The starting design is a 64-residue minibinder that lays two helices against a mostly helical surface of its target, the mannose-specific EIIAB component of the PTS system from Pasteurellaceae.

Target sequence, possibly one domain of the protein: MTTLIVSGHGHFATGLQSALEQIIGQYPKVAFFDFDDKQTTPEQLRQNIEQYLKTEQESAVLFCCDILGGTPFRQCAMIAQQFERAEVIVGTNLQMLIETIMAKDELEFFELVTQALTSANQGITTLSAQQKAKRTARAEDDGI

Starting binder: ETIVQKIYKEMGKKIDKVKKAKDKILEAAKGDPKADEIKAETTRKVAEEYEKIFQGARQALFNN

Backbone model:
């Protein structure tokens, strides 16, 4: 079983939680931790996440953070050292979270990390790229 | 219920079907001398099927 931790600046985590819950509902072993520097120190953020994870020590842990090198990333990286199977992903987006949450308990941990990165990158695209891909797919069907 | 919610609900149904098929294969493999090989191949195929399901959902979202 994989526990998924989302953390980012301001309301990054709870903002994504709001969108996730509207679209796919709630899932077990998915938790959200905001780093709002008006309310939380880096150490308090780490302690809050560690307290949540006390019952998850036998699980794999996937951390999904906003910015490479930011406080959420650094604190999650420190926690990750406590687990045999842990990874920290940055550049988290909504599409990555939706697809990863729905796969997290069925994929092996390292396959899940690979899928999460694929899902994130597939969610970073343009209207023009999608229109071009749609025309190419239609042409291939017609050419059958 | 929005079109986005409907598309992801259908994605979830497809994921559940893959999960059930996986569980059936692994249950049937209990006691098989090749159980470890069957598990490794099944795991790989499940990952491939999940990406196909996700790609289908991504296309459906764009097309609607």

On the binder's first helix, Tyr8 sits against the target's Ile23, Ile24 and Ile98, Met11 and Ile15 meet its Met102, and Lys19 and Lys22 form salt bridges with its Glu106. On the second helix, Tyr50 and Phe54 flank target Ala103, and Arg58 pairs with target Glu99. All structures and binding outcomes here are computational predictions, not measurements. Each candidate is compared with the reference, meaning the best design so far.

The first candidate combines T43N and Y50V. Binder Thr43 only grazes target Glu108 and Glu111, while Tyr50 rests on target Ala103, Glu106 and Leu107. Predicted binding is stronger, and both edits enter the reference. Asn43 settles against Glu108, Val50 keeps only Leu107, and binder Lys22 gains a hydrogen bond to the Glu106 backbone. Either edit could be responsible.

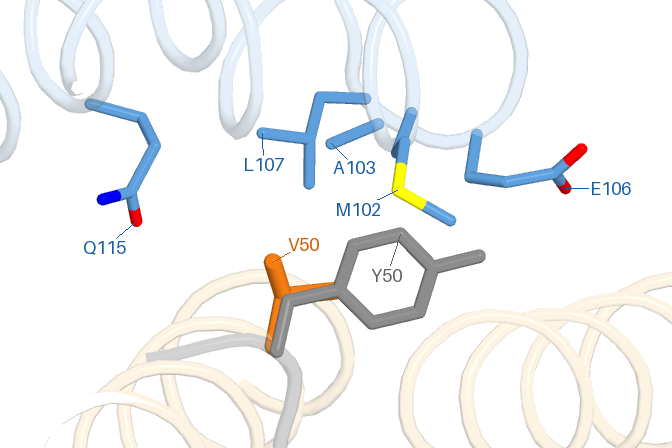
Y50V is shown with the old side chain in gray, the new one in orange, and target residues including Ala103, Glu106 and Leu107 in blue. In every panel, a dashed line is a polar contact in that particular model; the text goes by what most predictions agree on, which may be fewer bonds.

V50F then replaces the valine that touches target Leu107. The modelled interaction gets stronger, making this the reference. Phe50 reaches target Ala103 and Glu106 as well, so the ring probably fills a patch that valine is too short to cover.

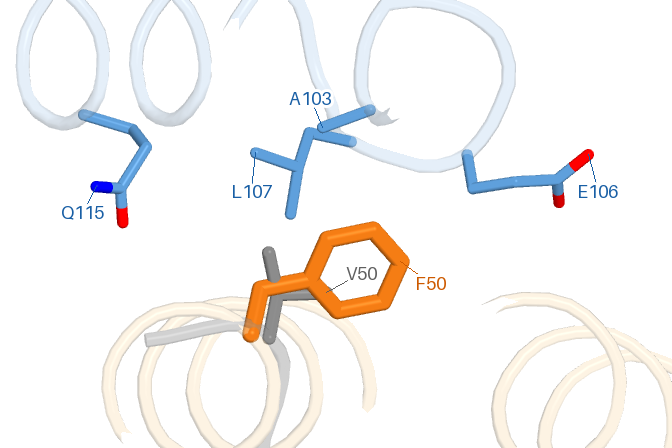
V50F is shown with target Ala103, Glu106, Leu107 and Gln115.

E51Q and F54D come together. Binder Glu51 hydrogen-bonds to target Gln115, and Phe54 lies across target Glu99, Ala103 and Gln115. Predicted binding is much weaker, and the reference stands. Gln51 still touches Gln115 but loses the hydrogen bond, while Asp54 puts a negative charge beside Glu99. Repulsion and lost ring packing are plausible causes, though the edits are not separated.

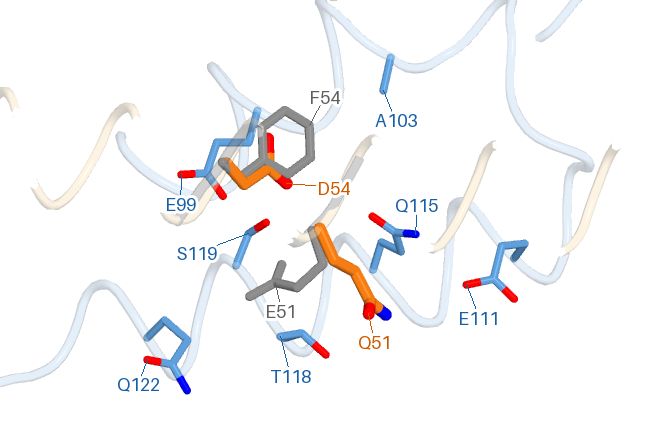
F54D and E51Q appear with target residues including Glu99, Ala103 and Gln115.

I15Y puts an aromatic ring where the binder's isoleucine leans on target Met102. The modelled interaction gets much weaker, so Ile15 stays. Tyr15 contacts target Glu106 instead of Met102, suggesting that it is too bulky for the original space.

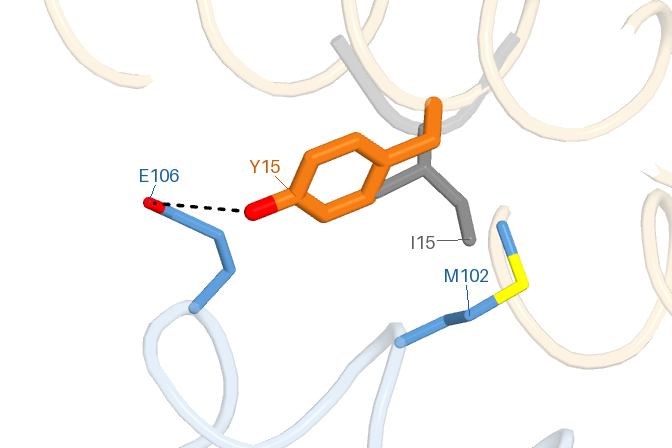
I15Y is drawn with target Met102 and Glu106.

Y8E changes the tyrosine that sits against target Ile23, Ile24 and Ile98. Predicted binding is weaker, and the edit is dropped. Glu8 retains only Ile24, and binder Gln5 loses its packing against Ile23. A carboxylate is probably a poor partner for these hydrophobic side chains.

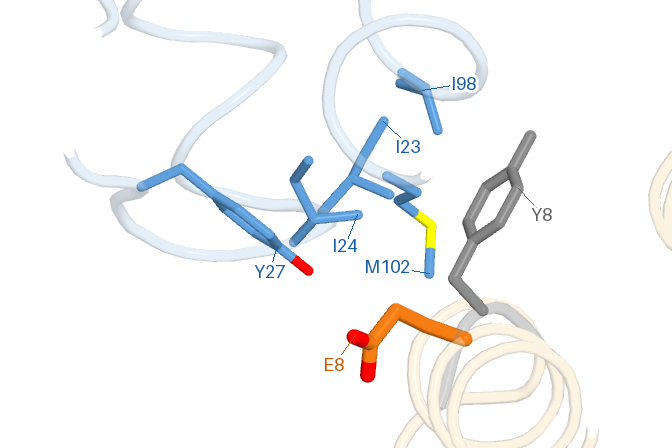
Y8E appears with target residues including Ile23, Ile24 and Ile98.

The next candidate carries I3R and Q5R. Binder Ile3 has no consistent contact, whereas Gln5 touches target Ile23 and hydrogen-bonds to the backbone of target Gln22. Predicted binding is about the same, and neither edit is kept. Arg3 finds no stable partner, and Arg5 keeps Ile23 without the hydrogen bond, which may therefore contribute little.

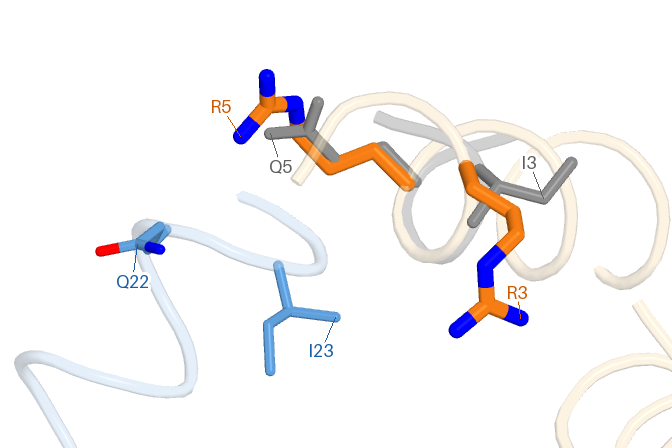
Q5R and I3R are shown with target Gln22 and Ile23.

K6A is paired with F50Y. Binder Lys6 makes no lasting contact, and Phe50 covers target Ala103, Glu106 and Leu107. The modelled interaction gets much weaker, leaving the reference in place. Ala6 stays off the interface and Tyr50 touches the same residues as Phe50, so the contacts do not explain the loss. The added hydroxyl may be costly to bury, but an effect of K6A cannot be excluded.

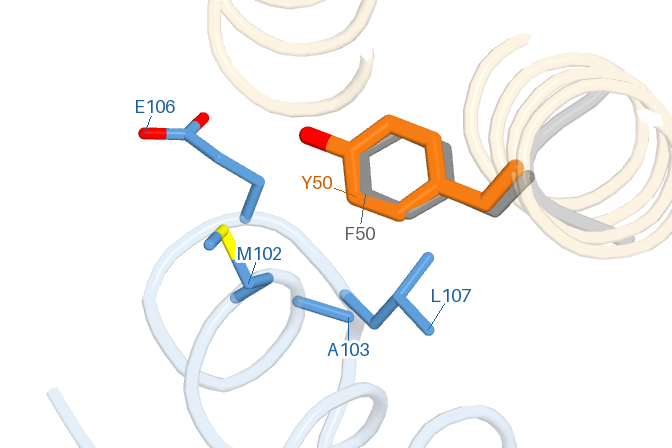
F50Y is drawn with target Met102, Ala103, Glu106 and Leu107.

Near the binder's C-terminus, N63S shortens a residue that hydrogen-bonds to target Lys134. Predicted binding is essentially unchanged, and Asn63 remains. Ser63 only brushes the lysine. A peripheral hydrogen bond may be worth little when water can take its place.

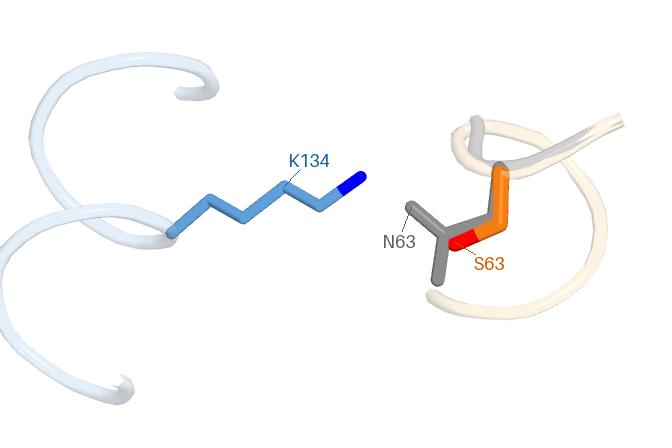
N63S is shown with target Lys134.

M11A trims the binder methionine that rests on target Met102. Predicted binding is stronger, and Ala11 joins the reference. The alanine hardly reaches Met102, but binder Tyr8 now lies against target Glu99 and hydrogen-bonds to both it and target Gln95. Some packing is lost, between binder Tyr8, Arg58 and Phe62 and target Ile24, Gln95 and Leu127, respectively. Removing bulk probably lets Tyr8, a helical turn away, take a more favorable position.

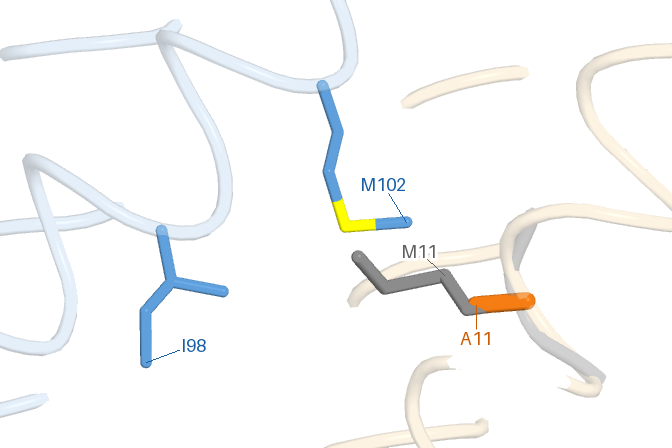
M11A appears with target Ile98 and Met102.

F54M replaces a ring that now spans target Glu99, Met102, Ala103 and Gln115. The modelled interaction gets weaker, so Phe54 is retained. Met54 holds only Glu99, and binder Tyr8 loses its hydrogen bond to target Gln95. Hydrophobicity alone seems insufficient here, with a flexible chain covering less than a broad, flat ring.

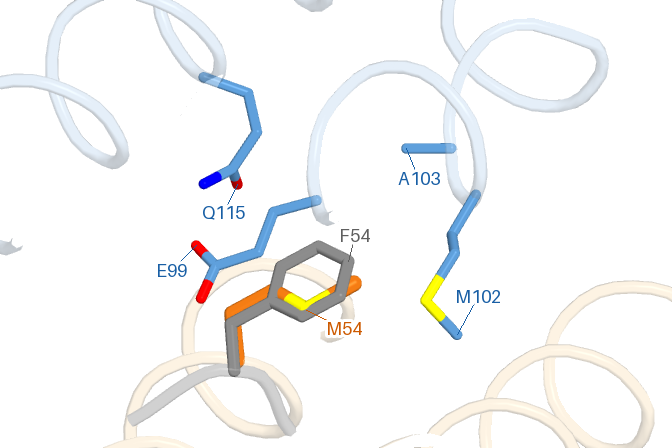
F54M is drawn with target Glu99, Met102, Ala103 and Gln115.

A47L enlarges a binder alanine that touches target Glu111. Predicted binding is weaker, and the edit is set aside. Leu47 keeps Glu111, and both it and binder Val46 reach target Leu107, but the hydrogen bond from binder Glu51 to target Gln115 disappears. The extra bulk may shift the helix enough to outweigh the added packing.

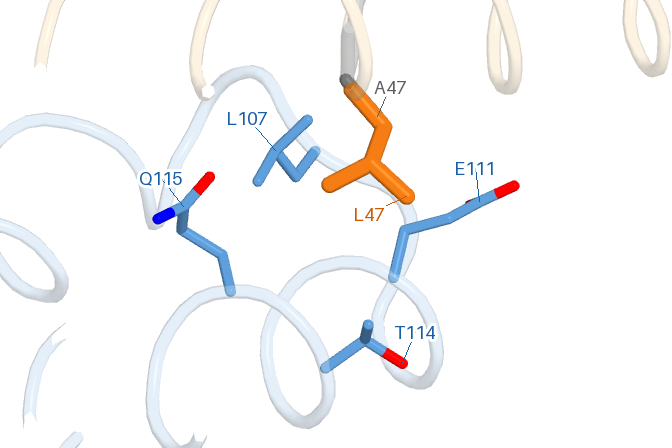
A47L is shown with target Leu107, Glu111, Thr114 and Gln115.

R58K swaps the arginine that forms a salt bridge with target Glu99 and touches target Gln122. The modelled interaction gets weaker, and Arg58 stays. Lys58 preserves both contacts, adds a hydrogen bond to Gln122 and reaches target Gln95, so the contacts offer no clear explanation. Arginine's broad guanidinium group may simply pair better with the carboxylate.

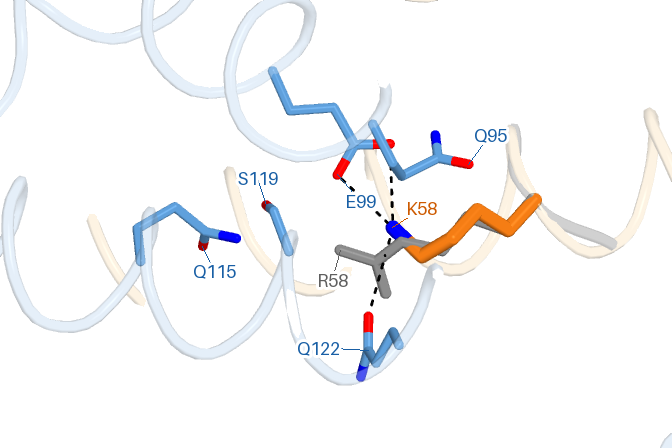
R58K appears with target residues including Gln95, Glu99 and Gln122.

I15L revisits the binder isoleucine on target Met102. There is no appreciable change in predicted binding, and the reference keeps Ile15. Leu15 also meets Met102, although binder Phe62 loses touch with target Lys134. Taken with I15Y, this suggests that a medium aliphatic side chain matters more than its exact branching.

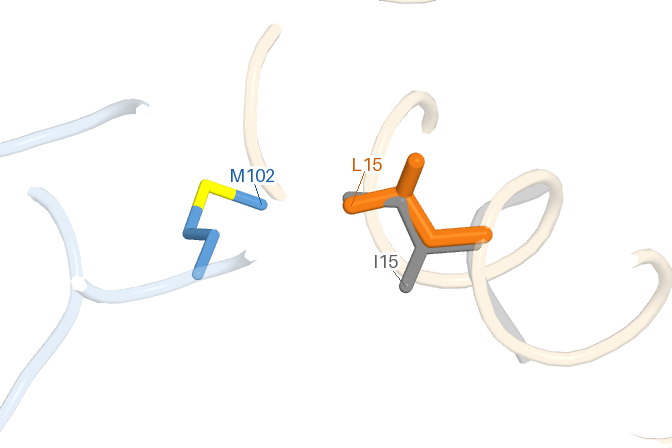
I15L is drawn with target Met102.

Y8R replaces a tyrosine that now contacts target Ile23, Ile98, Glu99 and Met102 and hydrogen-bonds to target Gln95 and Glu99. Predicted binding is weaker, so Tyr8 remains. Arg8 keeps Ile23 and Ile98 and forms a salt bridge with Glu99, but gives up Met102 and Gln95. With both glutamate and arginine falling short, the site appears to prefer an uncharged ring with a polar tip.

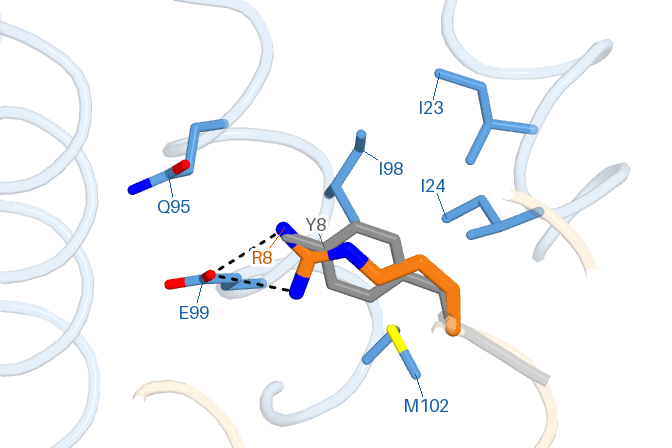
Y8R is shown with target residues including Ile23, Gln95, Ile98, Glu99 and Met102.

T42V and F54P both fall in the binder's second helix. Thr42 has no regular partner, while Phe54 covers target Glu99, Met102, Ala103 and Gln115. The modelled interaction gets much weaker, and both edits are discarded. This candidate cannot be placed reliably on the target, so its contacts are unknown. Proline is the likelier cause, since it removes the aromatic ring and tends to break helices, but it is not tested alone.

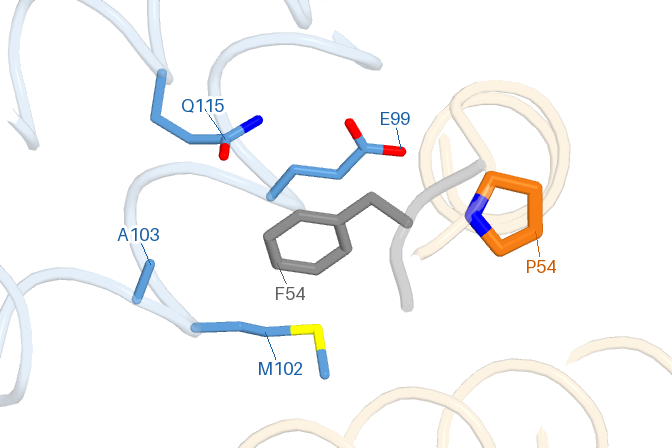
F54P is overlaid on the reference's pose, with target Glu99, Met102, Ala103 and Gln115.

K19E reverses the charge of a binder lysine lying against target Glu106. Predicted binding is weaker, and Lys19 is kept. Glu19 still touches Glu106, bringing together carboxylates that probably repel each other.

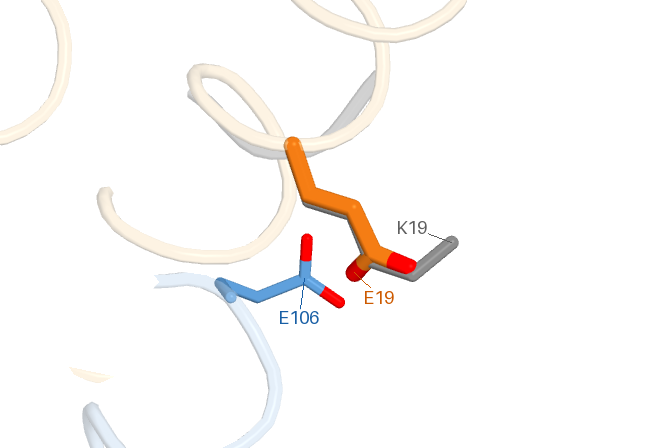
K19E appears with target Glu106.

The best design of the series carries M11A, T43N and Y50F relative to the start. Its predicted binding is much stronger than the starting design's, and its interface is modelled with confidence.

Final binder: ETIVQKIYKEAGKKIDKVKKAKDKILEAAKGDPKADEIKAETNRKVAEEFEKIFQGARQALFNN

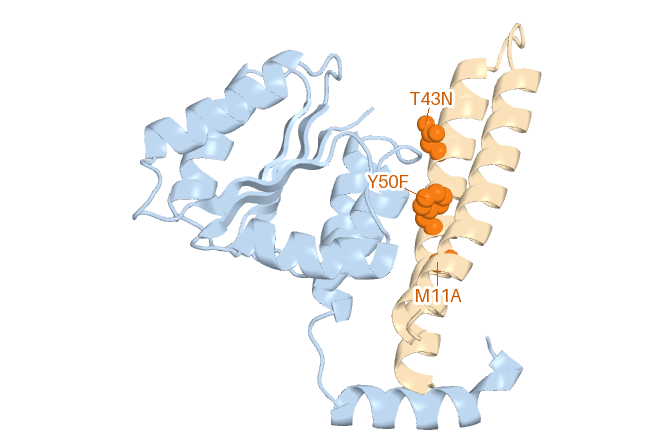
The whole final complex is shown with the target in pale blue, the binder in pale orange, and the side chains that differ from the start as orange spheres.

For this target, the predictions favor an interface built on aromatic side chains: binder Phe50 over target Ala103 and Leu107, Phe54 across target Glu99, Met102, Ala103 and Gln115, and Tyr8 against target Ile23 and Ile98, with hydrogen bonds to target Gln95 and Glu99. Around them, they favor small residues at binder positions 11 and 47, and isoleucine or leucine at 15. Asn43 is compatible, though its own contribution is unresolved. The target's acidic residues are best met by positive ones, with binder Arg58 at Glu99 and binder Lys19 and Lys22 at Glu106. Binder positions 3, 5 and 63 appear tolerant of the edits tried.

The predictions disfavor a charged residue at binder position 8, tyrosine at 15, an acid at 19, leucine at 47, lysine at 58 and loss of the aromatic ring at 54. Tyrosine at 50 and aspartate or proline at 54 also look worth avoiding, although that evidence comes from paired edits.